# Shaping a minibinder for a Halanaeroarchaeum signal transduction protein

How can a small helical protein cover a greasy patch that is ringed with charges? This site on a signal transduction protein from Halanaeroarchaeum poses that problem: leucine, valine and alanine side chains lie close to arginines and acidic residues, and burying the first group means accommodating the second.

Target sequence, possibly a single domain of the protein: MAQLTLRDVMTREFVGVSPSDTVVGAVRLIREEGGYNAVVLQGREPKGVLTAGDVLDALAAGEDVETRTVGDVMQTDAPSLSPDVDIGEAATTMLSTDSDVVLVNGDDGLLGIVTARELARYTWGRTNRSDQRPDELNEELGEQTATATEEYSTQSICEVCGSLSHDLVNVNGQLLCPDCREV

Starting binder, 72 residues: GPPRKSPAERRRERLEIVLERVEDSPDPELKELVRDIAELLLSNWAREREEGRERVRANIDKVRDFQRRYLQ

Computed backbone of the complex, before any changes:
Amino acid sequence: MAQLTLRDVMTREFVGVSPSDTVVGAVRLIREEGGYNAVVLQGREPKGVLTAGDVLDALAAGEDVETRTVGDVMQTDAPSLSPDVDIGEAATTMLSTDSDVVLVNGDDGLLGIVTARELARYTWGRTNRSDQRPDELNEELGEQTATATEEYSTQSICEVCGSLSHDLVNVNGQLLCPDCREV
Amino acid sequence: GPPRKSPAERRRERLEIVLERVEDSPDPELKELVRDIAELLLSNWAREREEGRERVRANIDKVRDFQRRYLQ
Repeated sequence: MAQLTLRDVMTREFVGVSPSDTVVGAVRLIREEGGYNAVVLQGREPKGVLTAGDVLDALAAGEDVETRTVGDVMQTDAPSLSPDVDIGEAATTMLSTDSDVVLVNGDDGLLGIVTARELARYTWGRTNRSDQRPDELNEELGEQTATATEEYSTQSICEVCGSLSHDLVNVNGQLLCPDCREV
Repeated sequence: GPPRKSPAERRRERLEIVLERVEDSPDPELKELVRDIAELLLSNWAREREEGRERVRANIDKVRDFQRRYLQ
């Protein structure tokens, strides 16, 4: 089975705010719409992402966030990926940048967004169904957590096949044994 | 080895700092902002991530339980 791409899983419906909106108003809107993040737009141009975490960080630092604008608090370095990127690579990007949102940009601008929630929904089912030989590139991207970290000597359970292994790699929030991450 | 702080643990620590500061504030908009932030951080986003992990854990436990019984 071919791997899913961001075009396949992205949402085109998202909360939009402007840089000049107040943080108080923007957070209230996000909550009322049932969202978790907002894309910050000026016209049709994405300028950044506002997350509850960004607001929390500013508050914890002692900033007077209640009197500031979205532009003052937003993250301008949210990952931006092509709609043709597969979901495994997108999950790796989210983990390496500690991001909750990925902007999906095409040639003509923002096409949609992807959150960790969308990615998690698809990775488990796709791995269990697609039992073909794995793409070697995707396998290497799934192993990026192996460096400089503490080595664990205990065995754990592969979350796809249930096998015990001491060589599990976290791929897209799942611990996979060598056999499963080769698929 | 020593545990690394998870994103959820870091978020909880920051929320605790903010809640302590807001407790003494007379500003109702600041208190409402903090409530909205806490709801967003503790809501469906965090819950759906934890539920997904619990589903994986539950499936692994069922497989282990079956293997144990089947091997007897």

All structures and binding effects here are model predictions, with no experiment behind them. Each variant makes one replacement in the parent, the best design so far, and is compared with it.

## 1. Binder position 15

Problem: What does L to A at position 15, in the first helix, do?

Solution: The variant comes out behind in the prediction, and the parent stays. Binder L15 rests against target L56, whereas the alanine variant has no reliable pose. Alanine's methyl group is probably too short to maintain that nonpolar contact.

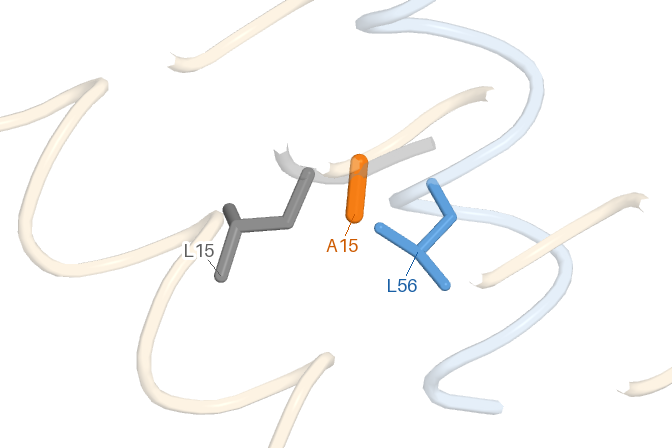
L to A at position 15 beside target L56, with the old side chain gray, the new one orange and target residues blue. The close-ups each come from a single predicted structure, whose polar contacts are dashed; the description keeps to bonds found in a majority of the models.

## 2. Binder position 36

Problem: How does D to E at position 36, in the second helix, fare?

Solution: It is predicted to be damaging and is dropped. Binder D36 lies against target R31 and forms a salt bridge with it; with glutamate, the binder cannot be placed confidently. Since the charge is unchanged, the extra length may be what fits poorly.

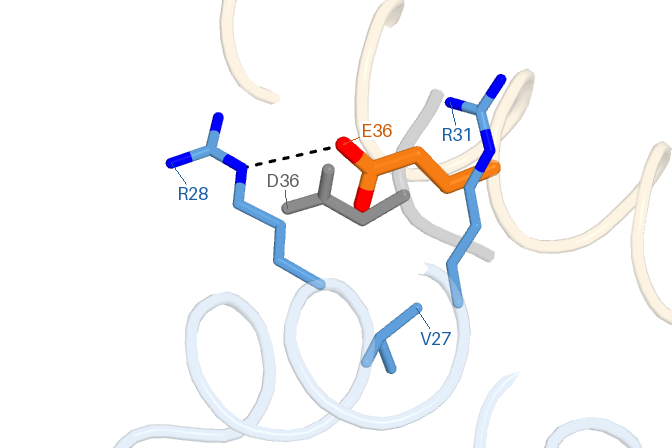
D to E at position 36, with target V27, R28 and R31.

## 3. Binder position 21

Problem: What follows from R to F at position 21, in the first helix?

Solution: The prediction puts this variant behind the parent, which stays. Binder R21 hydrogen-bonds to the backbone of target A60. Phenylalanine's ring cannot donate such a bond, which may explain why the variant's pose is uncertain.

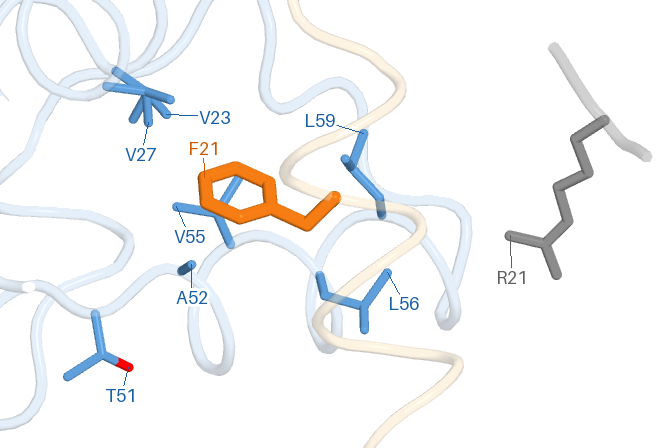
R to F at position 21, overlaid on the parent's pose, with target residues including V55, L56 and L59.

## 4. Binder position 4

Problem: Does R to E at position 4, in the opening loop, matter?

Solution: The replacement is predicted to be neutral and is not kept. Neither side chain holds a steady target contact. The pose shifts and binder R47 meets target Y36, without evident benefit.

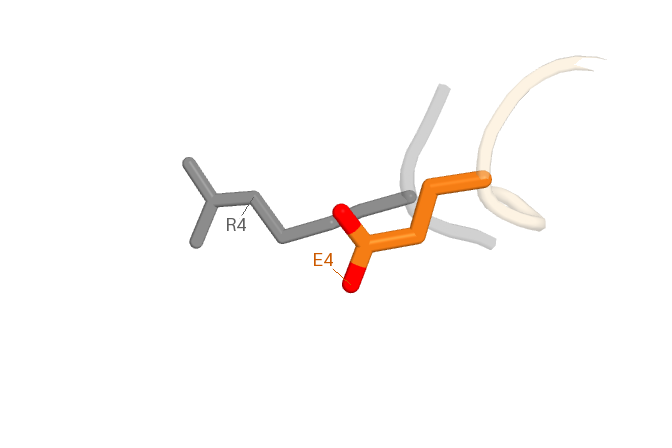
R to E at position 4, with no target residue near enough to draw.

## 5. Binder position 40

Problem: What about L to I at position 40, in the second helix?

Solution: This variant comes out ahead in the prediction and becomes the parent. Binder L40 touches target I30, R31 and A52; isoleucine keeps these and adds target Y36. Branching closer to the backbone may suit this hollow better.

The pose also moves: binder D36 gains a salt bridge with target R28, while binder I37 loses target V27 and A52. The advantage may therefore reflect more than local packing.

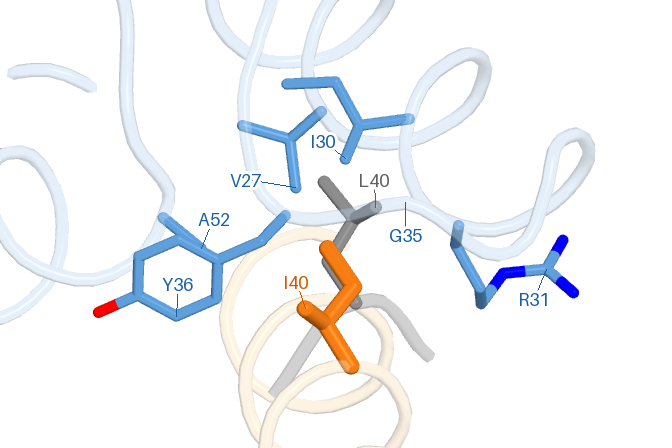
L to I at position 40, with target residues including I30, R31, Y36 and A52.

## 6. Binder position 44

Problem: How does N to K at position 44, in the second helix, compare?

Solution: It is predicted to be advantageous and is carried forward. In the parent, binder N44 hydrogen-bonds to target R117. In the shifted pose, lysine instead lies against target Y36, with its positive charge near R117. Packing its long hydrocarbon stem on the ring plausibly outweighs both the lost bond and the repulsion.

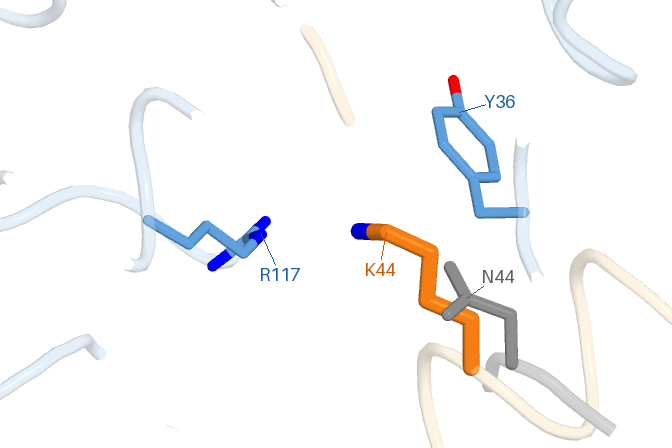
N to K at position 44, with target Y36 and R117.

## 7. Binder position 6

Problem: What is the effect of S to T at position 6, in the opening loop?

Solution: The variant comes out level in the prediction, so serine stays. Neither small hydroxyl-bearing residue engages the target steadily. A pose shift brings binder L41 against target G53, with no clear gain.

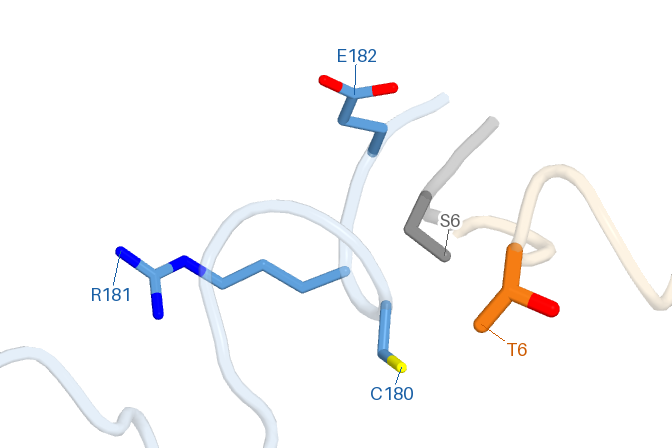
S to T at position 6, with target C180, R181 and E182.

## 8. Binder position 41

Problem: Where does L to M at position 41, in the second helix, leave the design?

Solution: Ahead in the prediction, and this variant is the new parent. Binder L41 contacts target Y36, A52 and L56, and methionine extends that set to G53. Its flexible, unbranched chain may settle better over the shallow surface that a glycine leaves.

As the pose adjusts, binder I37 regains target V27 and A52, binder E51 pairs with target R117, and binder K44 is no longer close to that arginine. These changes may contribute too, although binder R14 loses target L56 and binder L33 loses target V55.

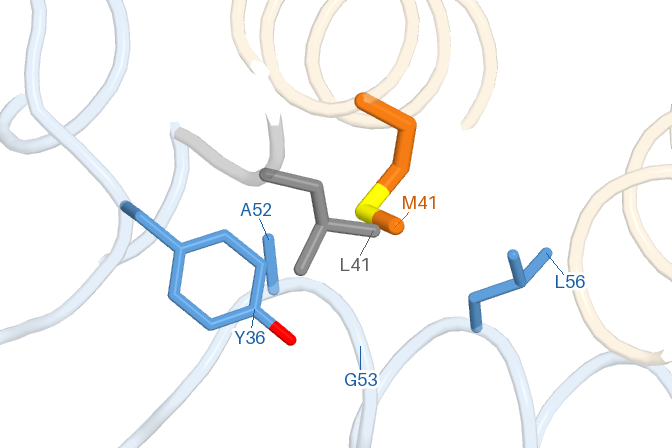
L to M at position 41, with target Y36, A52, G53 and L56.

## 9. Binder position 50

Problem: What happens with E to I at position 50, in the second helix?

Solution: The variant falls far behind in the prediction and is discarded. Neither residue has a steady target contact, so the cause is probably indirect. The pose changes, binder R11 loses its hydrogen bond to target Y36, and binder I37 leaves target V27 and A52. Swapping a charged, helix-friendly residue for a greasy, branched one may disturb the binder itself.

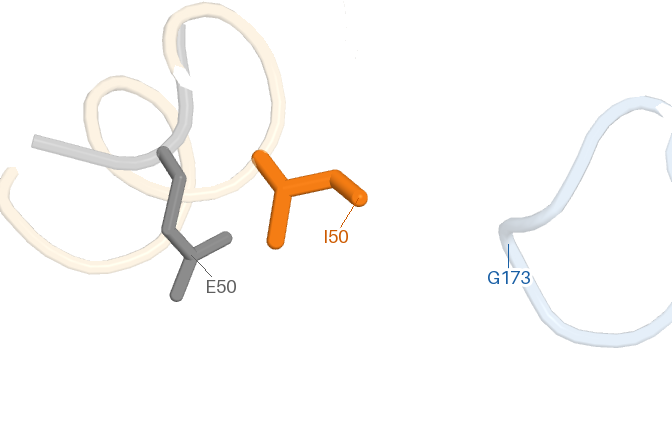
E to I at position 50, with target G173.

## 10. Binder position 12

Problem: How does R to Y at position 12, in the first helix, turn out?

Solution: The model predicts it to be damaging, and arginine stays. Neither side chain has a lasting hold on the target, but the pose moves. Binder M41 loses target A52 and G53, and binder E39 loses its salt bridge to target R31. New contacts by binder R11, E32 and L33 apparently do not compensate.

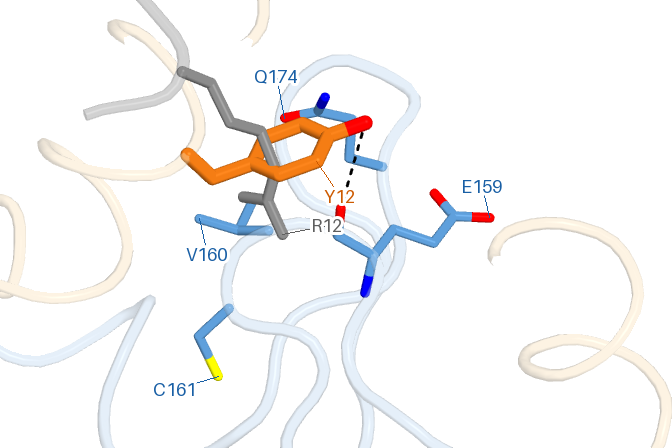
R to Y at position 12, with target E159, V160, C161 and Q174.

## 11. Binder position 51

Problem: What does E to Q at position 51, in the second helix, change?

Solution: It is predicted to be tolerated, without displacing the parent. Binder E51 forms salt bridges with target R117 and R121; uncharged glutamine merely lies against R117 in a shifted pose. Those bridges may add little, as is common where water competes for the charges.

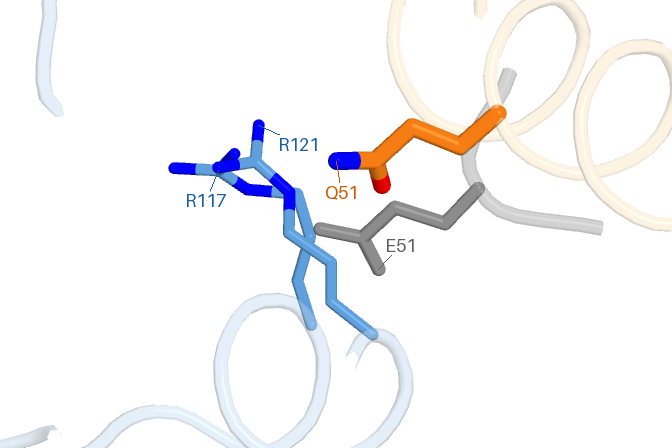
E to Q at position 51, with target R117 and R121.

## 12. Binder position 22

Problem: What comes of V to Y at position 22, in the first helix?

Solution: Variant and parent are about even in the prediction, so valine remains. Binder V22 has no steady target contact, and tyrosine only grazes target L59 and G62 as the pose shifts. The ring probably buries too little surface to matter.

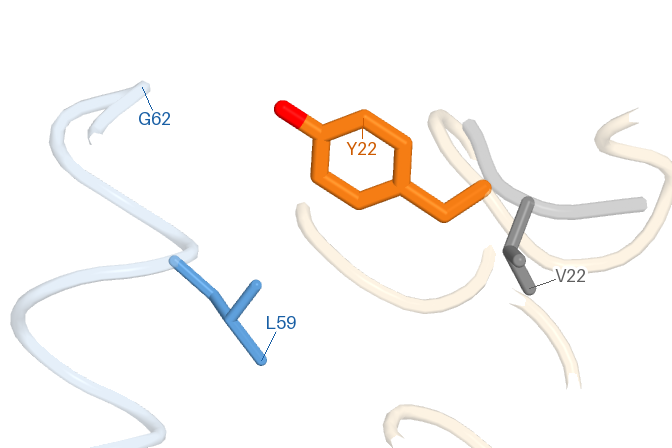
V to Y at position 22, with target L59 and G62.

## 13. Binder position 14

Problem: What results from R to D at position 14, in the first helix?

Solution: The replacement is predicted to be tolerated but is not adopted. Binder R14 touches target A60 and forms a salt bridge with target D57. Aspartate keeps the A60 contact but puts a negative charge beside D57. The pose shifts and binder R11 reaches target L56, though the contacts do not fully explain why the reversal costs so little.

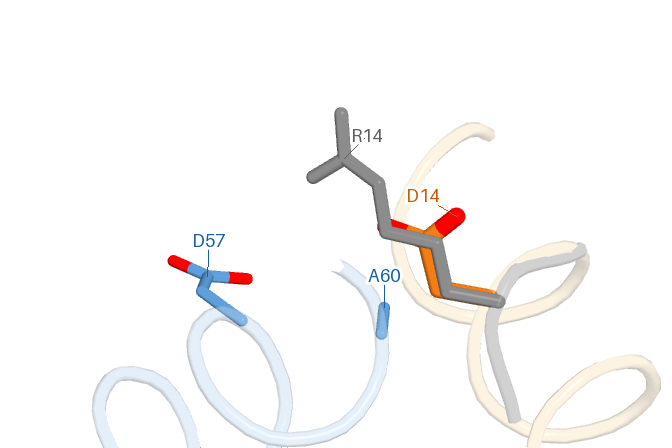
R to D at position 14, with target D57 and A60.

## 14. Binder position 32

Problem: How does the design respond to E to R at position 32, in the second helix?

Solution: The predicted effect is neutral, and glutamate stays. The salt bridge from binder E32 to target R28 gives way, in a shifted pose, to arginine lying against arginine. Their flat charged groups can stack, which might offset some repulsion.

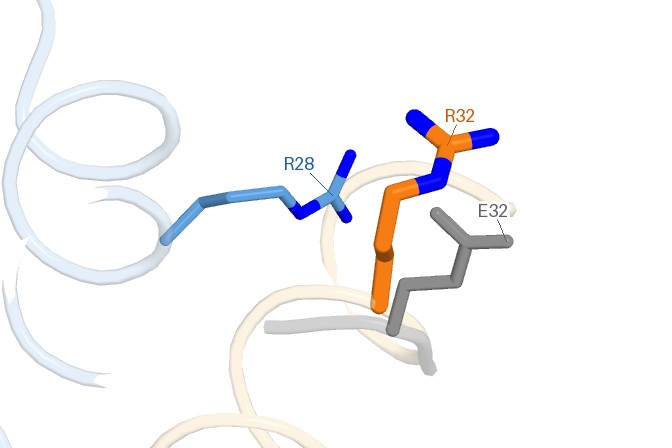
E to R at position 32, with target R28.

## 15. Binder position 46

Problem: What does A to I at position 46, in the second helix, bring?

Solution: It comes out behind in the prediction and is set aside. Neither residue contacts the target steadily. In the altered pose, binder L33 gains target V55, but binder R11 and M41 both lose target Y36. Isoleucine is bulkier and less helix-friendly than alanine, so it may unsettle this helix.

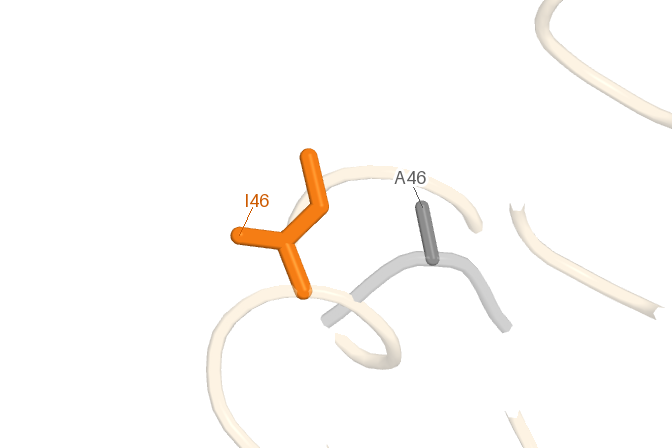
A to I at position 46, with no target residue near enough to draw.

## 16. Binder position 43

Problem: How does S to L at position 43, in the second helix, perform?

Solution: Leucine is predicted to be tolerated, with no clear advantage, so serine is retained. Binder S43 makes no steady target contact, and leucine just brushes target G34. The pose shifts and binder R14 regains target L56, but the added contact seems too slight to help.

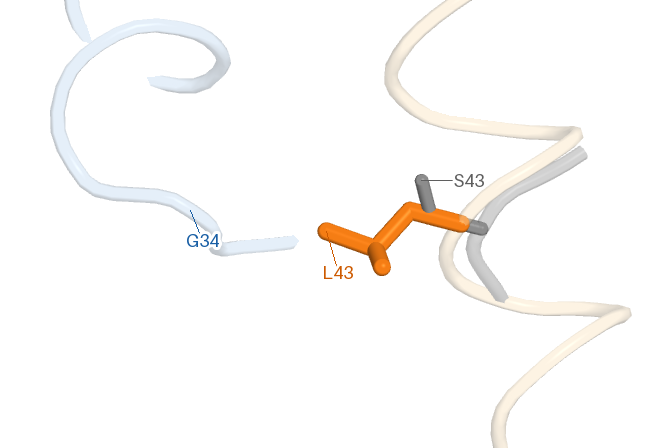
S to L at position 43, with target G34.

## What this target asks of a binder

The best design overall is variant 8, carrying L to I at position 40, N to K at position 44 and L to M at position 41. It comes out far ahead of the start in the prediction, with a confidently modelled interface.

Final binder: GPPRKSPAERRRERLEIVLERVEDSPDPELKELVRDIAEIMLSKWAREREEGRERVRANIDKVRDFQRRYLQ

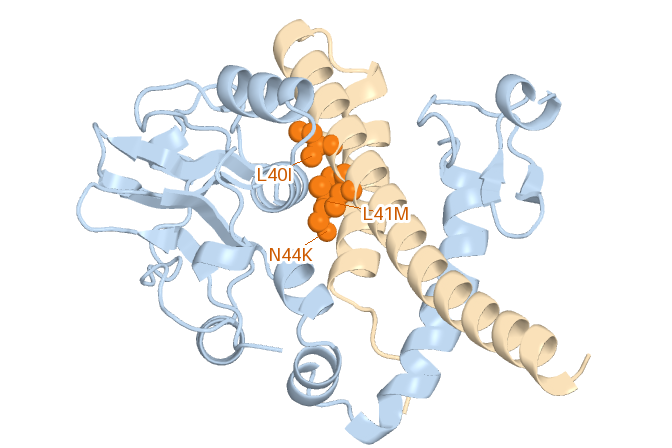
The whole final complex, with the target pale blue, the binder pale orange and side chains that differ from the start as orange spheres.

The predictions favor close nonpolar packing around target Y36, A52, G53 and L56: isoleucine at binder position 40, methionine at 41, lysine's long stem at 44, and leucine rather than alanine at 15. Binder V18, L33 and I37 extend this surface over target V27, L56 and L59, though they were never varied.

Among polar contacts, the predictions favor the short acid of binder D36 against target R28 and R31, and binder R21 as a donor to the backbone of target L59 and A60. Binder R11, also never varied, links target Y36, D54 and D57. The salt bridges from binder positions 14, 32 and 51 each appear dispensable when removed singly.

Large side chains that only skim the target, as at binder positions 22 and 43, bring no predicted gain. The predictions argue against tyrosine at binder position 12, isoleucine at 46 and especially isoleucine at 50: even without a steady target contact of its own, each comes with losses in the central packing.